# Reading a minibinder interface on a Gracilimonas response regulator

The target, a response regulator from Gracilimonas: MMSSKPVILYIDDEHINLFLFGRLMDKYFEVLTASSGPEGLRKLDEHPEIKVVITDLRMPKMDGLEFVEKAKSKFNDRPYLILSGFEKSDEVKEAIDEGLVQEYIQKPYSSEVVANRILESIPS

The starting minibinder, 69 residues long: MSKEEKLKKRAKKLAKAAKKERKKYIKEMGKDITLAEFLLKVIKSARLMGIDLHKPFWKEVKKEIKKEQ

The site includes a target helix bearing Ile16, Asn17, Phe19, Leu20, Phe21 and Leu24, beside a loop running from Lys107 to Ser110. Initially, the binder's first helix rests on target Phe19 and Ile16, its second meets Ile16, Asn17, Leu20 and Phe21, and the following loop reaches Leu24.

All structures and outcomes here come from computation, with nothing measured in an assay. Each round alters the incumbent, the best binder so far, and is judged against it.

## The second helix and the loop beyond it

Q: Is Met49→Pro predicted to compromise binding relative to the starting design?

A: Yes, it is. Binder Met49, at the end of the second helix, lies against target Asn17, Leu20 and Phe21. With proline, no reliable bound arrangement emerges. Proline has little reach and lacks a backbone NH, so it probably both shrinks the contact and disturbs the helix.

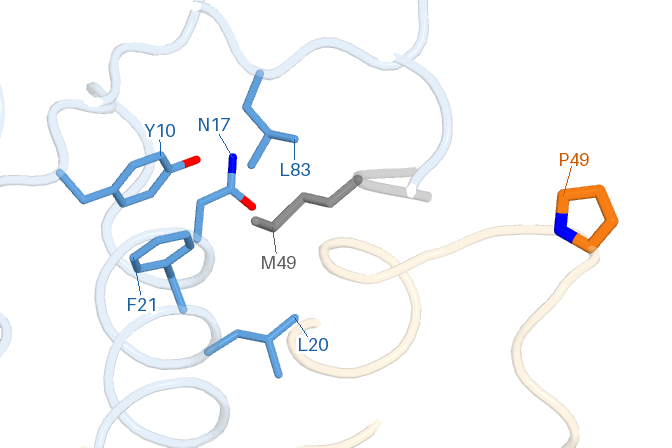
Met49→Pro laid onto the earlier pose, with the old side chain gray, the new one orange and target residues, including Asn17, Leu20 and Phe21, blue. Dashes in these pictures mark polar contacts in a single prediction; the discussion ignores those that don't recur across predictions.

Q: Is the Gly50→Tyr variant a predicted improvement over the incumbent?

A: Yes, and it becomes the incumbent. Binder Gly50, in the loop, only grazes target Lys107, Pro108 and Tyr109, whereas tyrosine nestles against Leu24, Tyr109 and Ser111. Binder Met49 leaves target Phe21 and gains a backbone hydrogen bond with Tyr109, Ile51 shifts from target Leu24 to Pro108, and Ala17 reaches target Arg23. The ring appears to bridge the target's helix and loop, reseating the binder.

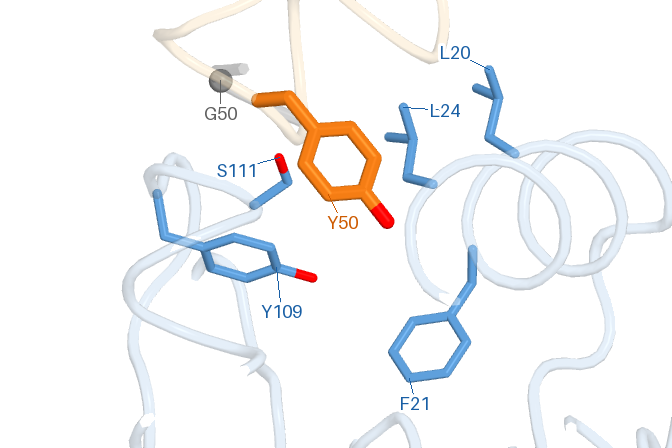
Gly50→Tyr, with the old binder laid onto the new pose, near target Leu24, Tyr109 and Ser111.

Q: Consider Ser45→Ile. Does it raise, lower or preserve predicted binding?

A: It lowers it. Binder Ser45, in the second helix, touches target Ile16 and hydrogen-bonds to Asn17. Isoleucine meets Ile16 and Leu20 but cannot make that bond, and binder Tyr25 loses touch with target Ile16. The added nonpolar contact apparently fails to repay these losses.

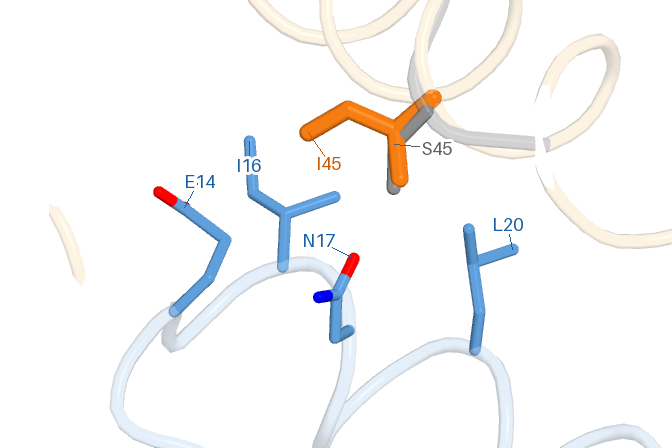
Ser45→Ile beside target Ile16, Asn17 and Leu20.

Q: In the prediction, can the Met49→Gln variant out-bind the incumbent?

A: Yes, it can, and glutamine is carried forward. Binder Met49 now lies against target Asn17 and Lys107. Glutamine keeps the Lys107 contact and the backbone bond with target Tyr109, while adding hydrogen bonds to Asn17 and Lys107. An amide of similar length seems better suited to these polar neighbors.

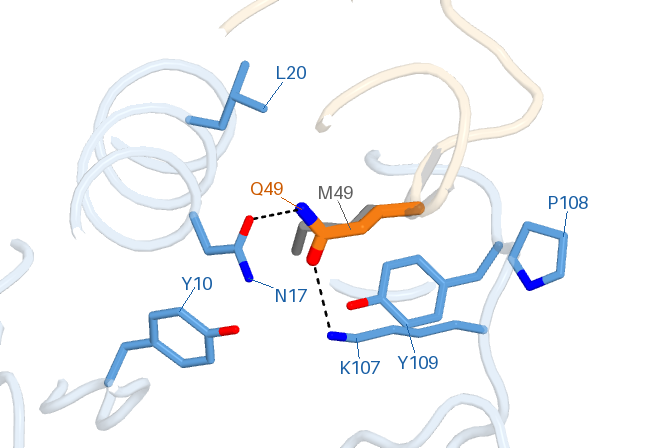
Met49→Gln among target Asn17, Lys107 and Tyr109.

Q: Is Tyr50→Lys expected to compromise binding?

A: Yes, severely. Binder Tyr50 covers target Leu24, Tyr109 and Ser111, and the lysine variant cannot be placed with confidence. A flexible, charged chain is probably a poor substitute for a broad ring on this largely nonpolar patch.

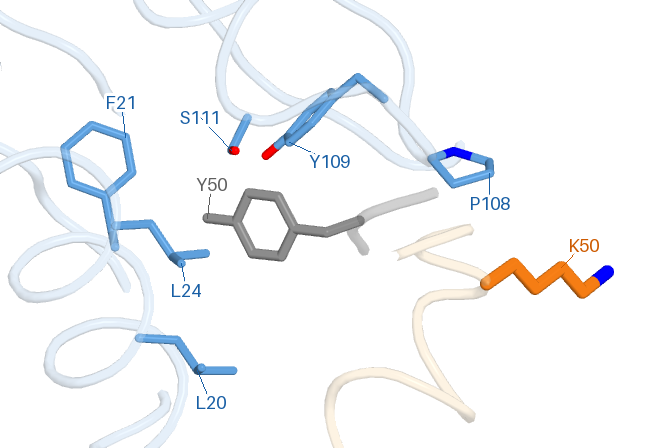
Tyr50→Lys laid onto the earlier pose, near target Leu24, Tyr109 and Ser111.

Q: Does Asp52→Asn improve on the incumbent's modelled binding?

A: No, it's a step backward. Binder Asp52, in the loop, touches target Ser110 and Ser111 and hydrogen-bonds to both the backbone and side chain of Ser111. Asparagine retains the bonds but fits less closely against Ser111, although binder Gln49 gains contact with target Asn17. Ser111 begins a helix, where exposed backbone NH groups generally favor a negative charge, which may explain the preference.

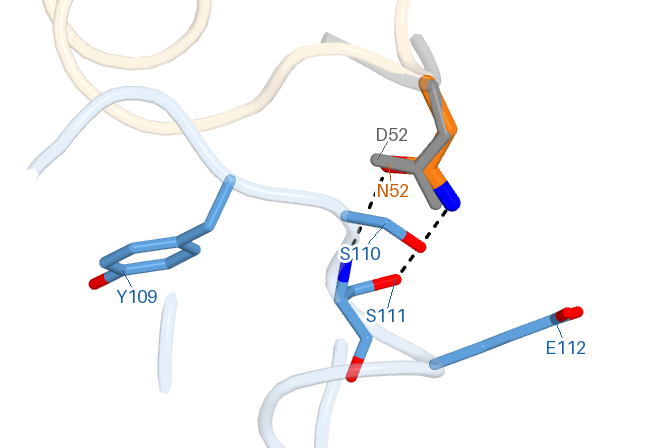
Asp52→Asn beside target Ser110 and Ser111.

## The two helices and their neighboring loop

Q: Consider Ala18→Thr + Ser45→Phe. What happens to predicted binding?

A: It rises, and both replacements join the incumbent. Binder position 18, in the first helix, only brushes target Phe19 before and after. At position 45, phenylalanine trades serine's hydrogen bond to target Asn17 for contact with Glu14 and Ile16. Binder Gln49 settles against target Asn17, while Val42 leaves target Ile16. The ring is a plausible contributor, but neither replacement is tested alone, so the credit belongs to the pair.

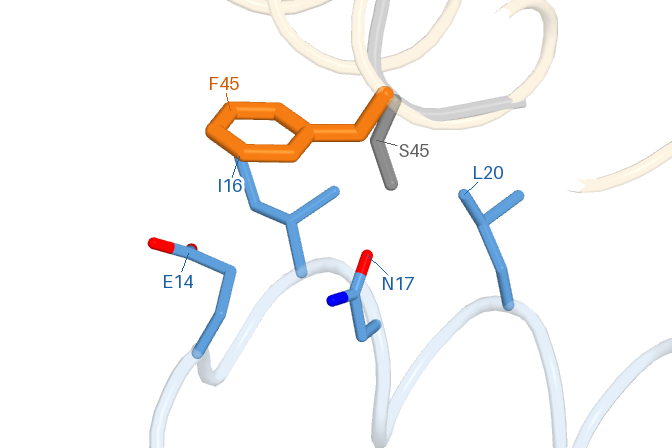
Ser45→Phe near target Glu14, Ile16 and Asn17.

Q: On this new background, is the Asp52→Asn variant predicted to out-bind the incumbent?

A: No, it falls short. Asparagine again keeps the hydrogen bonds to target Ser111 while losing aspartate's close fit there. This time binder Gln49 also loosens against target Asn17. The repeated result suggests that the carboxylate offers something a neutral amide lacks.

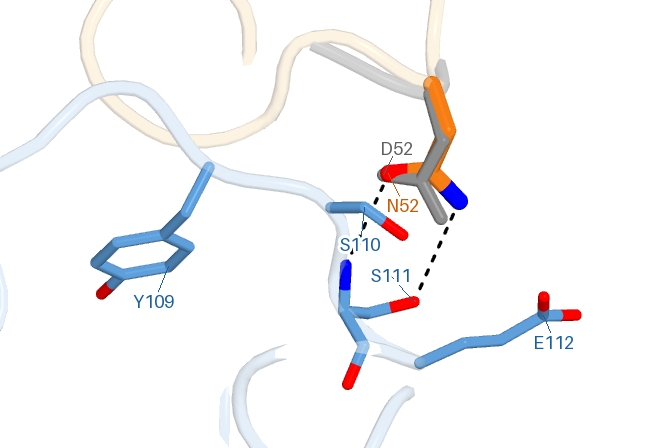
Asp52→Asn next to target Ser110, Ser111 and Glu112.

Q: Does Gln49→Trp compromise computed binding?

A: Yes, it does. Tryptophan preserves binder Gln49's hydrogen bond to target Asn17, its contact with Lys107 and its backbone bond with Tyr109. It loses the hydrogen bond to Lys107 and the snug fit against Asn17. The indole can donate a hydrogen bond but has no counterpart to glutamine's accepting oxygen, a likely disadvantage here.

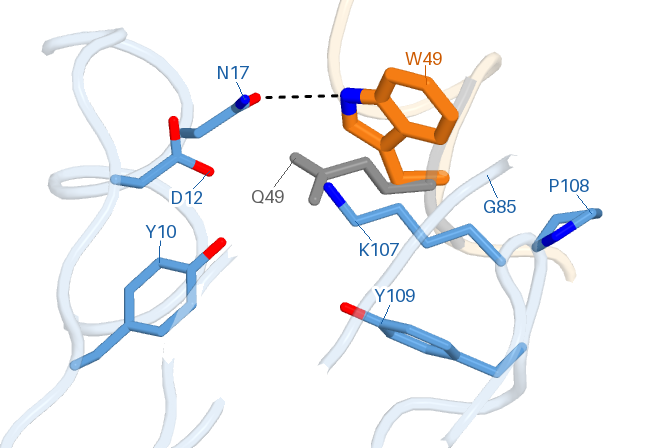
Gln49→Trp among target Asn17, Lys107 and Tyr109.

Q: Is the Glu21→Lys variant a predicted improvement?

A: No, it loses ground. Binder position 21, in the first helix, leans on target Phe19 with either side chain. The only contact lost is a distant one, between binder Gln49 and target Asn17. The charge reversal may matter, but the contacts offer no clear explanation.

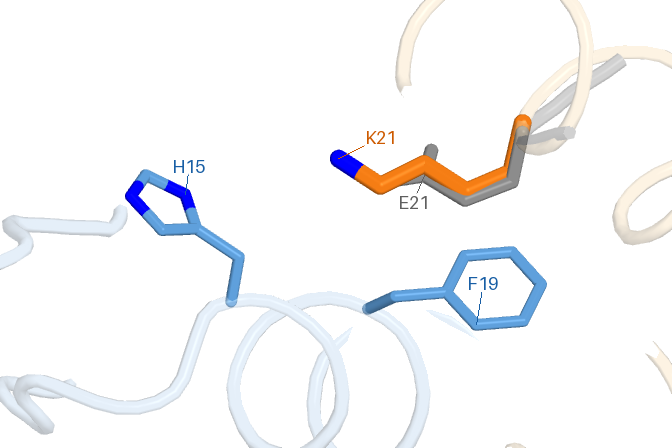
Glu21→Lys near target His15 and Phe19.

## The binder loop and the face of the second helix

Q: Consider Ile51→Thr. Does modelled binding rise, fall or hold?

A: It rises, and threonine is kept. Binder Ile51 lies along target Pro108, Tyr109 and Ser110, with a backbone bond to Tyr109. Threonine retains that bond and the fit against Pro108 and Tyr109, and adds hydrogen bonds to the backbone of Tyr109 and Ser110. Binder Gln49 leaves target Asn17, hydrogen-bonds to Tyr10 and Tyr109, and rests against Tyr109. A small branched side chain with a hydroxyl seems to suit this exposed target backbone.

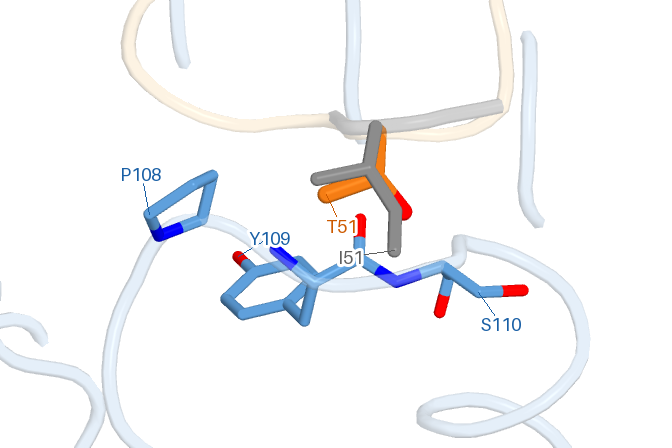
Ile51→Thr along target Pro108, Tyr109 and Ser110.

Q: Can the Phe38→Lys variant beat the incumbent's predicted binding?

A: No, it falls far short. Binder Phe38, in the second helix, sits against target Ile16, and with lysine no dependable complex is found. Putting a charge in place of the ring probably spoils this nonpolar contact and may also disturb the binder's own packing.

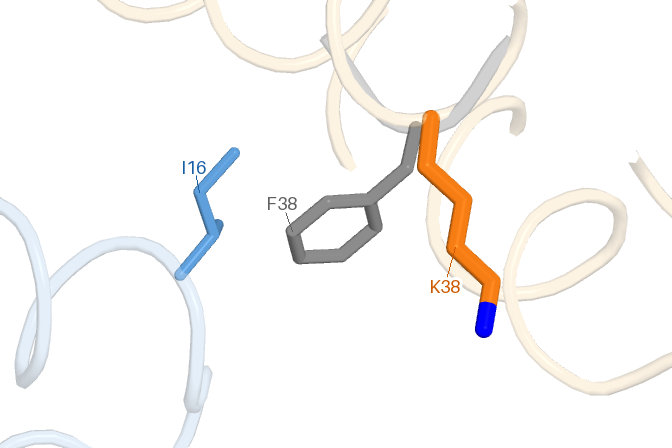
Phe38→Lys beside target Ile16.

Q: Is Asp52→Met predicted to compromise binding?

A: Yes, heavily. Methionine still touches target Ser110 but loses all of binder Asp52's interactions with Ser111. Asparagine, which kept the hydrogen bonds, cost less in its rounds, suggesting that both hydrogen bonding and charge count here.

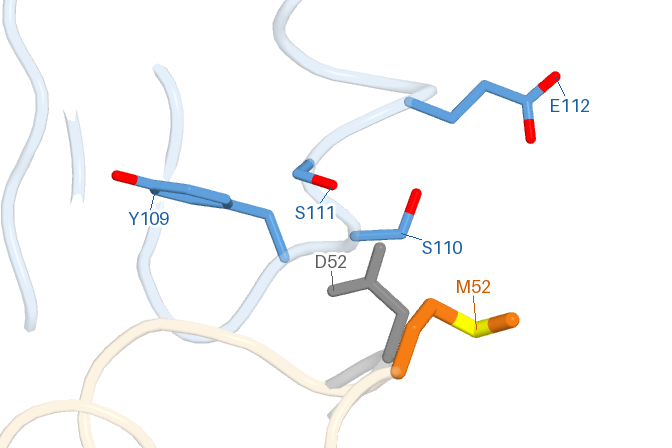
Asp52→Met near target Ser110 and Ser111.

Q: Is Val42→Phe an improvement in computed binding?

A: No, it's a large step backward. Binder Val42, in the second helix, now fits against target Phe19 and Leu20. The phenylalanine variant yields no trustworthy placement. Both side chains are nonpolar, so the likely problem is too much bulk between closely fitted helices.

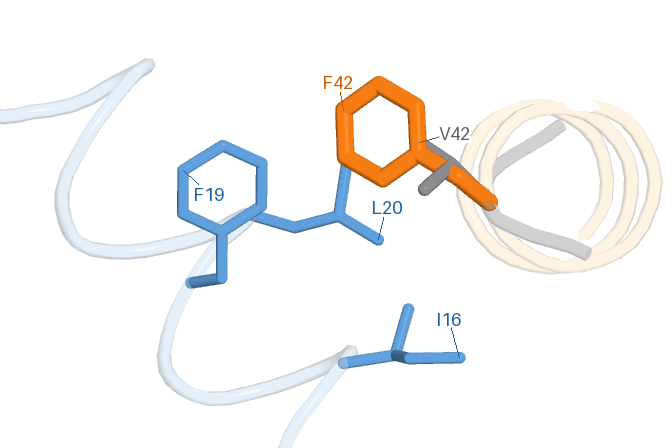
Val42→Phe near target Ile16, Phe19 and Leu20.

Q: Consider Tyr50→Gly. Does it raise, lower or preserve expected binding?

A: It lowers it sharply. Binder Tyr50's contacts with target Leu24, Tyr109 and Ser111 give way to faint ones with Pro108, Tyr109 and Ser110. Binder Gln49 loses its side-chain hold on target Tyr10 and Tyr109. Binder Thr51 reaches target Leu24 and Glu28 hydrogen-bonds to target His15, but these gains do not compensate. The ring appears to support the surrounding polar network as well as its own contacts.

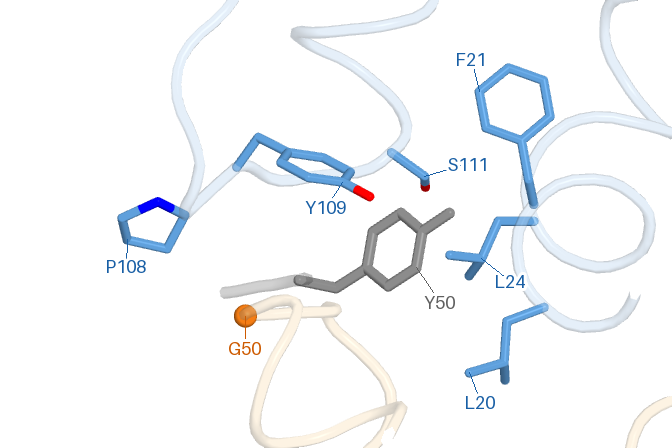
Tyr50→Gly near target Leu24, Tyr109 and Ser111.

Q: Is the Ala46→Ser variant predicted to out-bind the incumbent?

A: No, it trails by a wide margin. Binder position 46, in the second helix, touches target Leu20 either way. With serine, however, binder Gln49 returns to target Asn17 and gives up its side-chain interactions with Tyr10 and Tyr109. A hydroxyl against leucine may be unfavorable enough to shift the end of the helix.

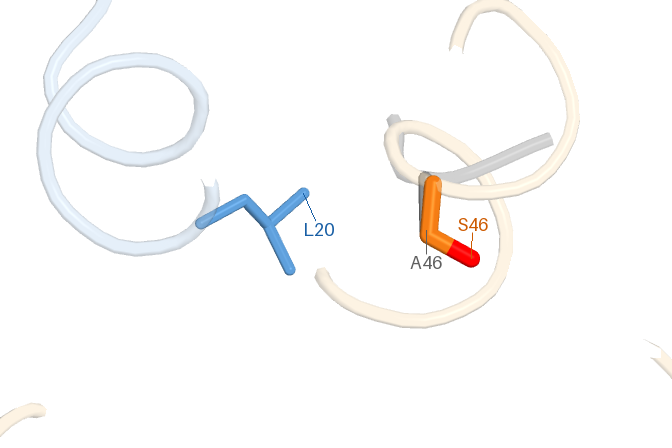
Ala46→Ser against target Leu20.

## What this target wants from a binder

The best design overall combines Ala18→Thr + Ser45→Phe + Met49→Gln + Gly50→Tyr + Ile51→Thr. Its predicted binding is far better than the starting design's, and its interface is modelled with confidence.

Its sequence: MSKEEKLKKRAKKLAKATKKERKKYIKEMGKDITLAEFLLKVIKFARLQYTDLHKPFWKEVKKEIKKEQ

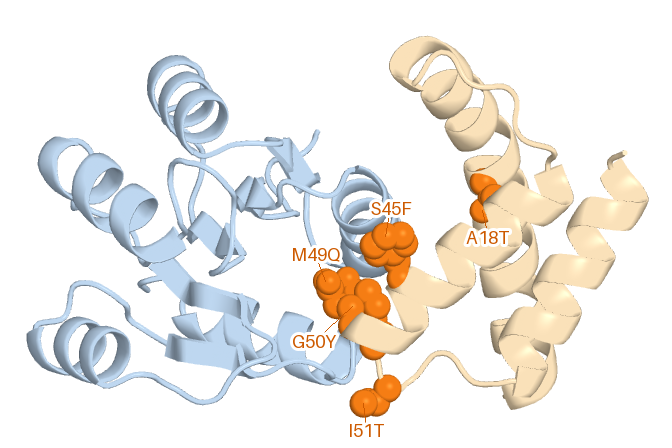
The final complex, with the target pale blue, the binder pale orange and side chains that differ from the start as orange spheres.

Against the target helix, the predictions favor nonpolar side chains of matching size: an aromatic Phe38 on target Ile16, a compact Val42 on Phe19 and Leu20, and a small Ala46 on Leu20. Binder Phe45, over target Glu14 and Ile16, is supported only together with Thr18. Binder Leu14, Ala17 and Glu21 cover target Phe19, and Tyr50 supplies the ring that links target Leu24 to Tyr109.

Along the target loop, they favor well-placed polar groups: the amide of binder Gln49 for target Tyr10, Lys107 and Tyr109, the hydroxyl of Thr51 for the backbone of Tyr109 and Ser110, and the carboxylate of Asp52 for Ser111.

The largest predicted losses come from lysine at binder position 38 or 50, glycine at 50, a bulky ring at 42, serine at 46 and methionine at 52. The predictions also disfavor proline or tryptophan at 49, isoleucine at 45, asparagine at 52 and lysine at 21.